Design review of a nanobody against a Ferrimonas DUF4826 domain-containing protein

Target sequence, possibly one domain of the protein: MTEQANVEQQQAAWVREQFQKANKFMAEKGILPGKVIMKESRHLAPMIAIWKIEENGPRKRRYWVLSGDLPTDMVAESAAPNARELVRHFSLSWQMKAENLLQSQDPTQQQMARLLINRAEGLGQMHRDDRIWGDMPMVS

Starting nanobody (VHH): QVQLVESGGALVQPGGSLRLSCAASGFLSSFLLLRWYRQAPGKEREWVAGMVVLGSDSSYEDSVKGRFTISRDDARNTVYLQMNSLKPEDTAVYYCNVFEDGDYWGQGTQVTVSS

In silico complex, binder last:
Amino acid sequence: MTEQANVEQQQAAWVREQFQKANKFMAEKGILPGKVIMKESRHLAPMIAIWKIEENGPRKRRYWVLSGDLPTDMVAESAAPNARELVRHFSLSWQMKAENLLQSQDPTQQQMARLLINRAEGLGQMHRDDRIWGDMPMVS
Amino acid sequence: QVQLVESGGALVQPGGSLRLSCAASGFLSSFLLLRWYRQAPGKEREWVAGMVVLGSDSSYEDSVKGRFTISRDDARNTVYLQMNSLKPEDTAVYYCNVFEDGDYWGQGTQVTVSS
């Protein structure tokens, strides 16, 4: 395979892996995953994947799911108007969670809190980077 | 909703080894933390070992460092605690714990180290 074709194959495999992680996470939360809203989803390999997924159920509720080199997390569609603002939502949410986890003397909780802070800072930097979101300006 | 079942606790002689298993009803990759605690008779439950799921970064209480190893098998949804060079002071009920949006605990497995 050429070097360019090998990179494209690796990126596609990574995206498939993230899709499987997102569906698995929804199912583990008791929500049957249905169709993906690709128009509103974003893939920033190899760092993050942002999925908008409609449940397979009578209410057809929609959820945002974040996966990648960070903890998988999920919120209702209404938590953010687009993928760019979703990244900000998780950045803020994880900083709050980390603050709570730091109150414990458990060393593993403190390690998790430091990881969440690091990843939340990265999400905040991504949110502010117009080069990533050219078609999705910040909500002012 | 998460069910945890520990196994592998036994009576062993000092210097012996045991491997504890904790089978989870959920997927290990969906949790943030995987942990082992123990409780000796008449004492408070104490943290023994833990793993941050992202990156599988492990940490240990000082008295077990170098003797105990936490690990996981995602295909079997199982957390392990390998215990080597066991001492009488390791005698306790060992509890598996996973954390996501709250703590989930197993019922415990008894480890007894005695001649």

The site was mostly helical. It took in the target's K24, E28 and K29, a loop at D69 to P71, and a stretch from L101 to L115 that mixed polar and hydrophobic side chains. Numbering is sequential along each chain, and all substitutions are in the binder. Every structure and outcome here was computed, and none was measured.

1. G50Q replaced a CDR2 glycine that only grazed target T108. The variant ranked lower than the starting design. It could not be placed reliably on the target, possibly because there was little room for a side chain here.

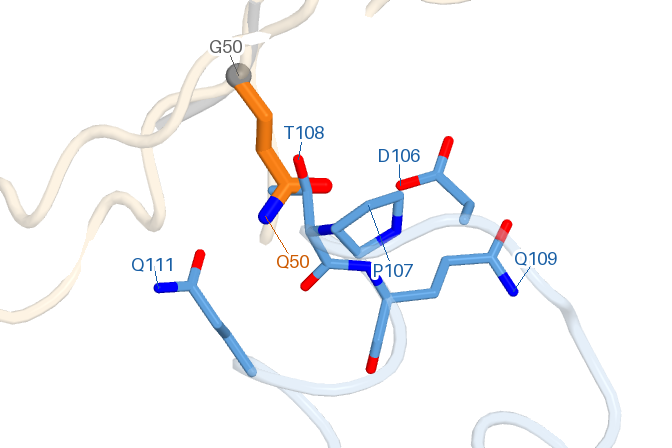
G50Q laid onto the earlier pose near target T108, with the old residue gray, the new one orange and target residues blue. These views use one predicted model apiece and draw its polar contacts as dashes; a bond that most other predictions lack is treated as absent in the text.

2. L33Q+G50A changed the same glycine and a CDR1 leucine that lay against target T108, Q109 and M112. The pair made a poorer predicted binder than the start. No dependable pose emerged, and either lost hydrophobic contact or crowding at position 50 could have been responsible.

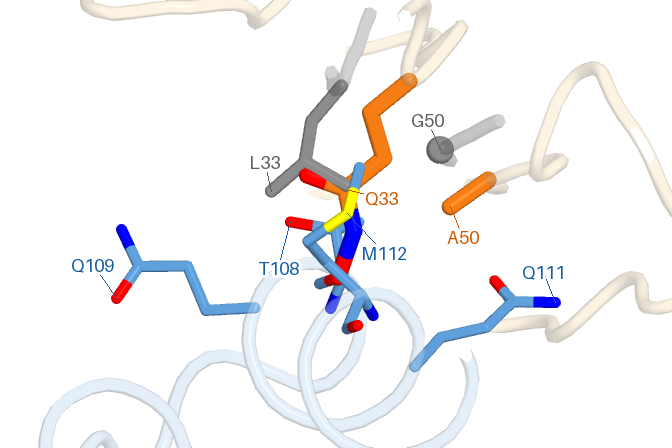
L33Q+G50A beside target T108, Q109, Q111 and M112.

3. V52L+D101E lengthened a CDR2 valine touching target Q111 and M112, and a CDR3 aspartate with no steady partner. This variant was predicted to bind more weakly than the start. Its placement was uncertain; leucine may have been too bulky, but neither substitution was tested alone.

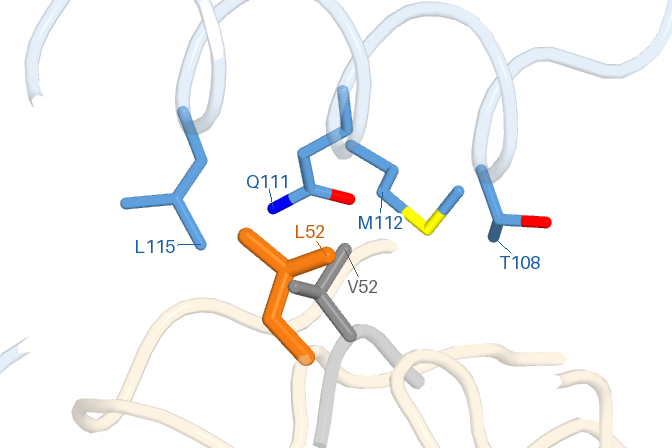
V52L near target Q111, M112 and L115.

4. S30Y put an aromatic ring where a CDR1 serine had hydrogen-bonded to target E28. It underperformed the start in silico. The model found no convincing pose, perhaps because the large, rigid ring fitted poorly against the target helix.

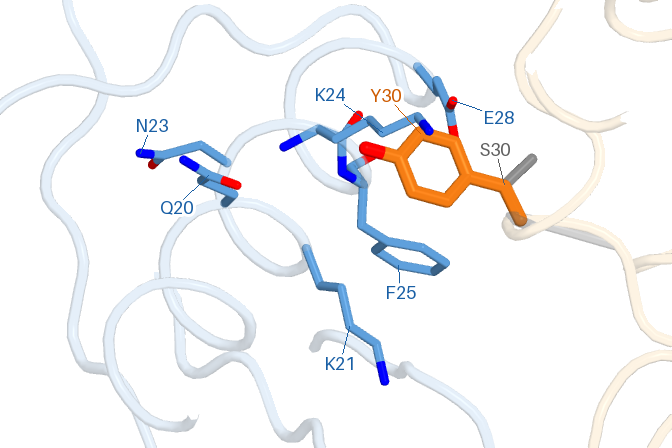
S30Y laid onto the earlier pose near target K24, F25 and E28.

5. G55T replaced a CDR2 glycine that had no consistent contact with the target. The variant ranked far higher and became the current lead. Threonine only brushed target L115, but binder E100 now met target F25, and binder D101 formed a salt bridge with target K29. Binder F27 lost its packing and S30 its hydrogen bond with target E28, while binder V52 left target M112. So light a direct contact hardly explained the gain; threonine may have stiffened CDR2 and shifted how the nanobody sat.

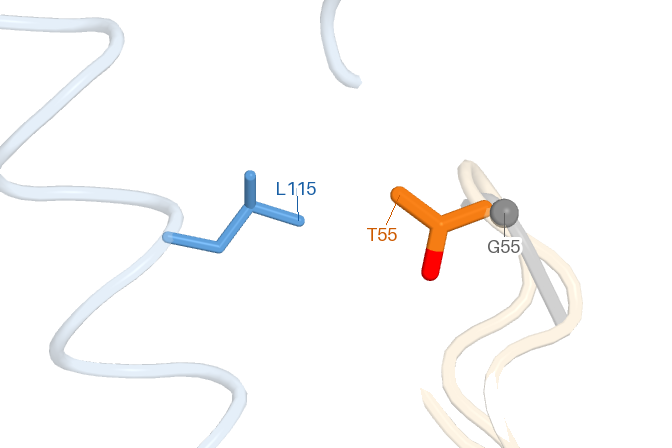
G55T beside target L115.

6. L33S+L54K+S59L altered three contacts: binder L33 with target T108, Q109 and M112, binder L54 with target D69, L70 and L115, and the hydrogen bond from binder S59 to target Q111. By the model, the variant was far less likely to bind than the current lead. It had no reliable pose. Making two hydrophobic contacts polar while removing a hydrogen-bonding hydroxyl plausibly hurt, though the shares could not be separated.

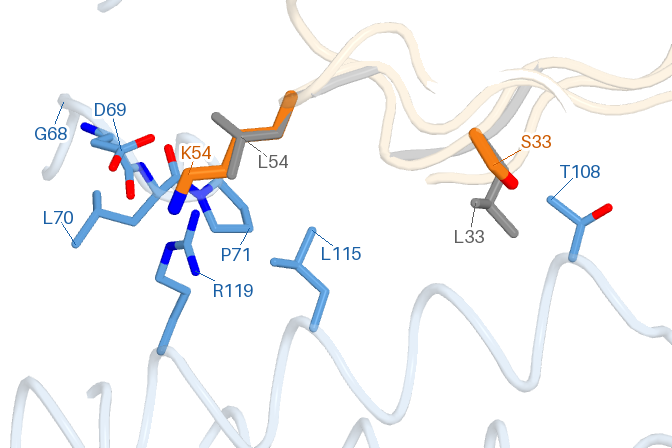
L33S+L54K laid onto the earlier pose near target D69, L70, T108 and L115.

7. F27W enlarged a CDR1 residue that rested on target K24 and made a backbone hydrogen bond to target E28. Predicted binding was weaker than for the current lead. Tryptophan kept both contacts and added packing against E28, but binder E100 lost target F25. The larger ring may have gained local contact at the expense of fit elsewhere.

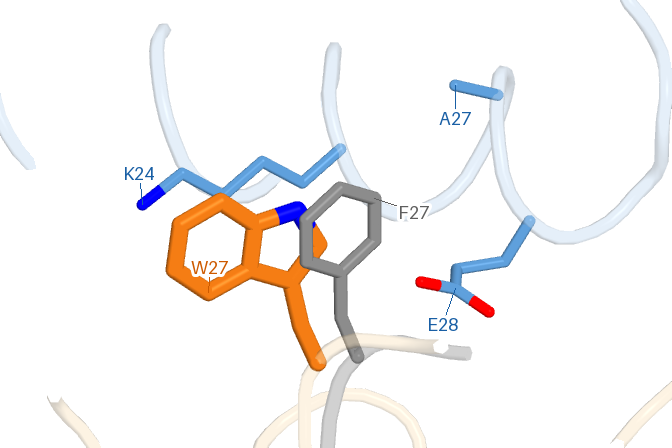
F27W beside target K24, A27 and E28.

8. F99Y added a hydroxyl to the CDR3 ring lying against target L101. The variant ranked about level with the current lead and was not kept. Tyrosine held the same contact, and binder F27 regained packing against target E28. The hydroxyl appeared to be tolerated without finding a partner.

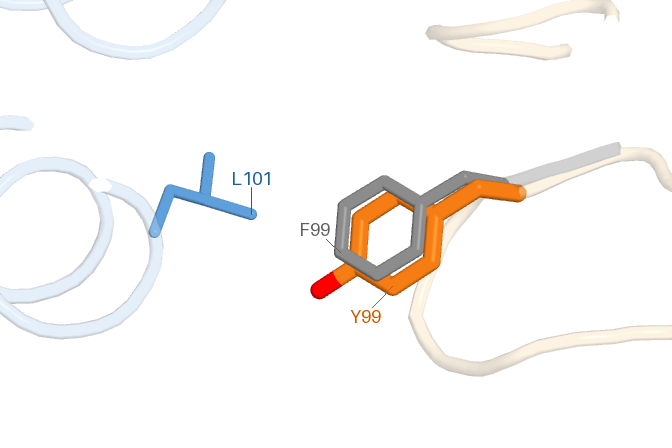
F99Y beside target L101.

9. L54I moved the branch point of the CDR2 side chain touching target D69, L70 and L115. The result was a far poorer predicted binder. No trustworthy pose remained. Since the two residues share size and hydrophobicity, shape was the likely cause, with branching next to the backbone suiting this spot poorly.

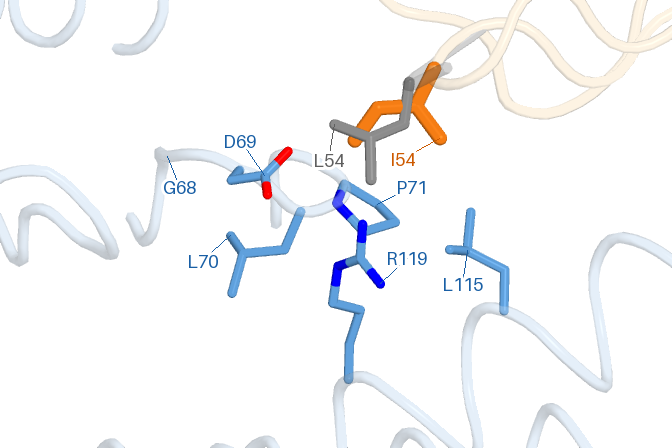
L54I near target D69, L70, P71 and L115.

10. R35P removed a CDR1 arginine that formed a salt bridge with target D106, hydrogen-bonded to Q109 and lay against D106 and T108. The variant ranked far below the current lead. Its pose was unresolved. Proline could supply neither the charge nor the reach, and may also have distorted the backbone.

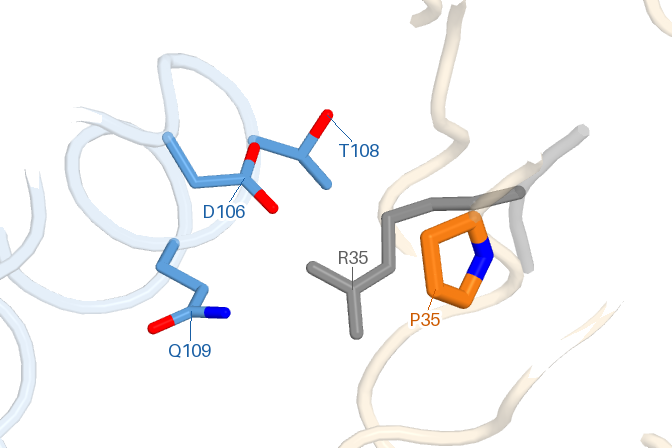
R35P near target D106, T108 and Q109.

11. F31N exchanged a CDR1 ring in contact with target E28 for a small amide. This variant was predicted to bind much more weakly. Asparagine touched target P71 and hydrogen-bonded to the backbone of T72, and binder F27, L54 and F99 gained packing. However, binder S30 left target F25 and E28, and binder F27 lost its backbone hydrogen bond. The phenylalanine had probably helped hold CDR1 in shape.

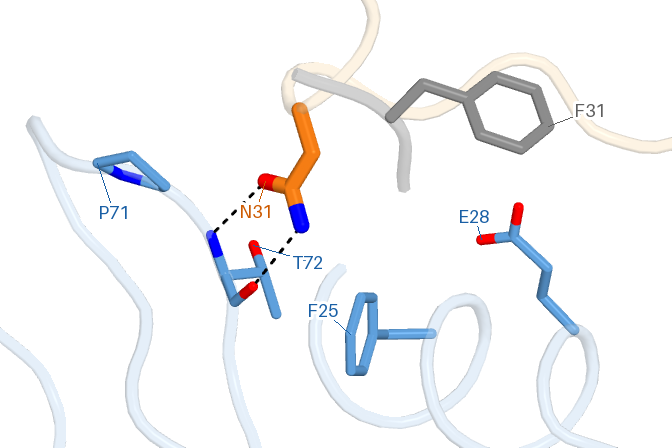
F31N among target F25, E28, P71 and T72.

12. D101L removed the CDR3 carboxylate that, in the current lead, formed salt bridges with target K29 and K97. It underperformed by a wide margin in silico. The model could not place it with confidence, consistent with a hydrophobic side chain being a poor partner for two lysines.

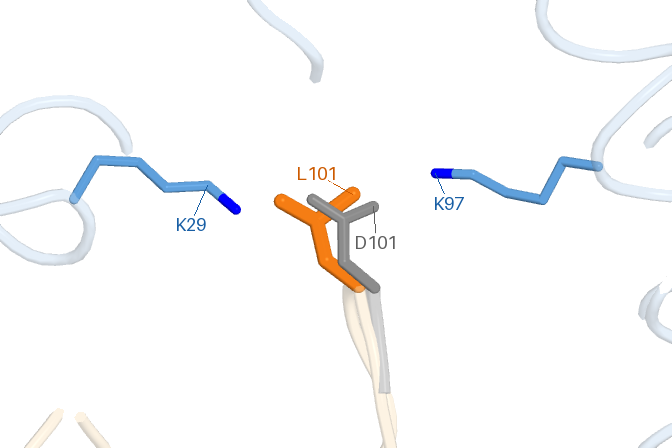
D101L laid onto the earlier pose near target K29 and K97.

13. L54F+S58T changed the leucine against target D69, L70 and L115, along with a CDR2 serine lacking any steady contact. The pair ranked lower than the current lead. Phenylalanine kept those partners and added target P71, while threonine grazed target Q111. CDR1 also rearranged: binder F27 traded target K24 and its backbone hydrogen bond for packing on target E28, binder S29 hydrogen-bonded to E28, and binder S30 lost target F25. That shift may have outweighed the added contact, but neither substitution could be singled out.

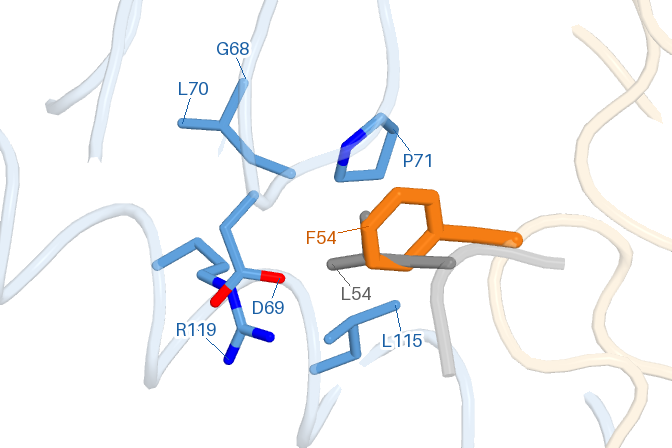
L54F near target D69, L70, P71 and L115.

14. L33Y+F99Y replaced the leucine on target T108, Q109 and M112 and the phenylalanine on target L101. Predicted to bind more tightly, this variant became the current lead. Binder Y33 kept the packing and added a hydrogen bond to target Q109, and binder V52 regained target M112. Binder Y99 only skimmed target K97, which lost its salt bridge to binder D101. Because F99Y alone had been neutral, L33Y was the likelier source of the gain, its ring and hydroxyl suiting a partly polar surface.

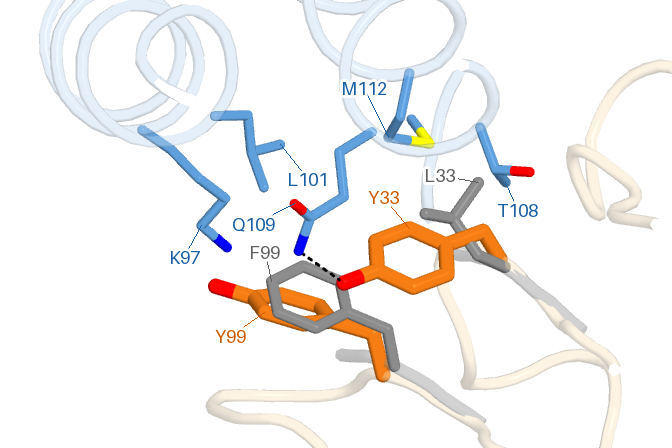
L33Y+F99Y with target K97, L101, T108, Q109 and M112.

15. S30L+L34I+L54F changed a serine against target F25 and E28, a CDR1 leucine just reaching target T108, and the leucine on target D69, L70 and L115. The variant outperformed the current lead in silico and replaced it. Binder L30 added target K29, binder F54 added target P71, and binder I34 stayed marginal. Elsewhere, binder S29 hydrogen-bonded to target E28 and binder R35 packed against target Q109, while binder F27, L32 and T55 shed contacts. Broader packing at positions 30 and 54 may have helped, but L54F had also appeared in a losing pair, so the credit belonged to the combination.

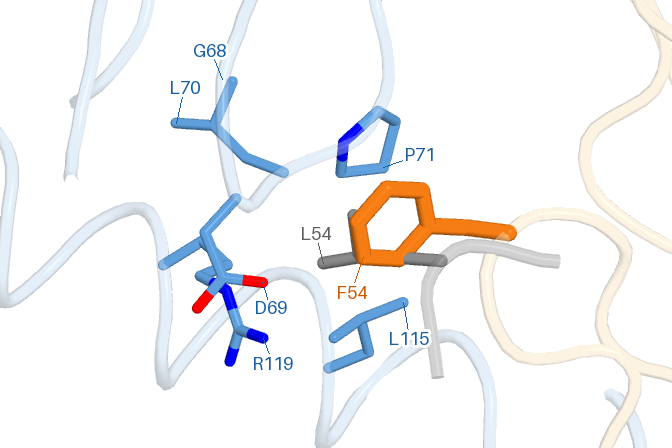
L54F with the target's G68 to P71, L115 and R119.

16. S29R+R35H replaced the CDR1 serine hydrogen-bonded to target E28 and the arginine that paired with target D106 and lay along T108 and Q109. Binding became far less likely, by the model. No reliable pose was found. Histidine is shorter and mostly neutral, so loss of the salt bridge would fit both this result and R35P, although S29R may have contributed.

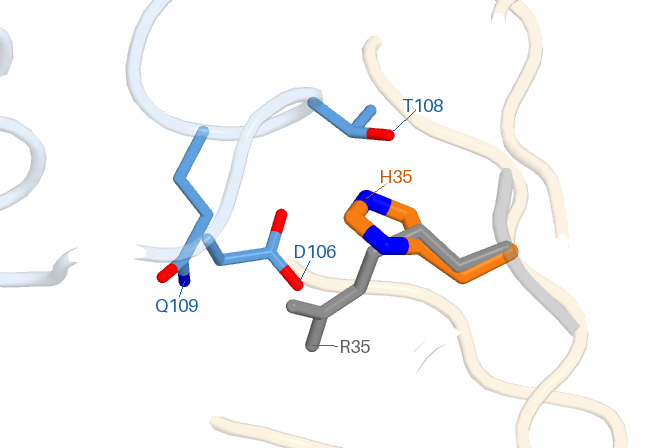
R35H laid onto the earlier pose near target D106, T108 and Q109.

17. F54V shrank the side chain covering target D69, L70, P71 and L115. It gave a poorer predicted binder than the current lead. Valine kept all but D69, and binder R35 lost its packing against target Q109. Shorter reach probably mattered, as might the branching next to the backbone that valine shares with isoleucine.

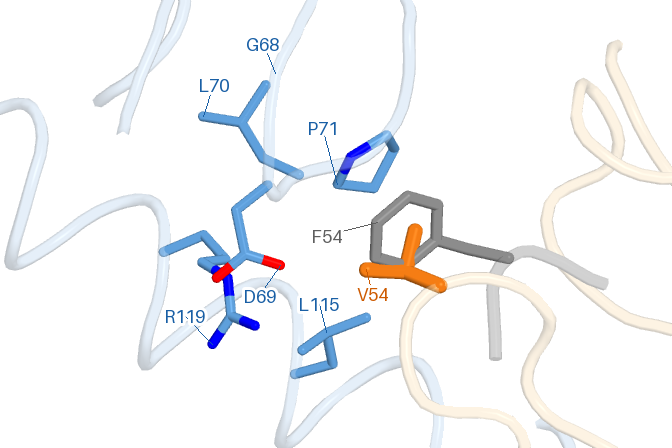
F54V near target D69, L70, P71 and L115.

The best design was variant 15, which carried S30L+L33Y+L34I+L54F+G55T+F99Y. It ranked far above the start and had a confidently predicted interface.

Final sequence: QVQLVESGGALVQPGGSLRLSCAASGFLSLFLYIRWYRQAPGKEREWVAGMVVFTSDSSYEDSVKGRFTISRDDARNTVYLQMNSLKPEDTAVYYCNVYEDGDYWGQGTQVTVSS

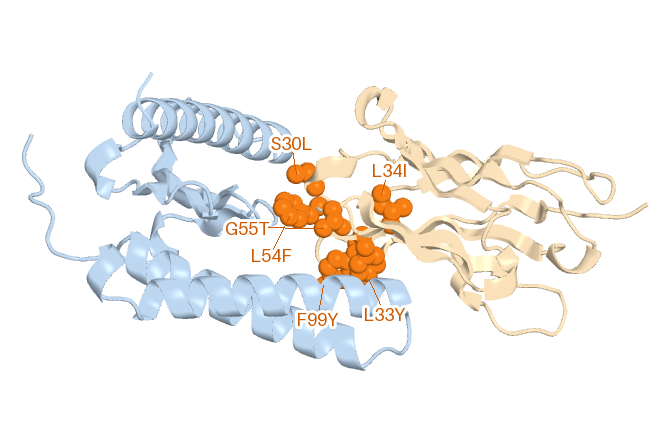
The final complex, with the target pale blue, the binder pale orange and side chains that differ from the start as orange spheres.

The predictions favored a binder that combined charge pairing with well-shaped packing. Around target D106 to T108, that meant arginine at binder position 35, supported by the untested framework residues Y37 and W47. Facing target K29, it meant acidic CDR3 residues: E100 held the final salt bridge, and D101 mattered in an earlier lead, though it was not among the final contacts. Against target T108, Q109 and M112, the predictions favored tyrosine at position 33. Between the target loop and L115, they favored leucine or phenylalanine at 54, with threonine beside it at 55, the only gain isolated to a single substitution. Near target F25 and E28, they favored keeping binder F31 and accepted L30 as part of a combination.

The predictions disfavored replacing binder R35, leucine at 101, isoleucine or valine at 54, tryptophan at 27, tyrosine at 30 and glutamine at 50. Glutamine or serine at 33, alanine at 50, leucine at 52 and lysine at 54 also appeared in lower-ranked variants, but only alongside other substitutions, so the case against them was less certain.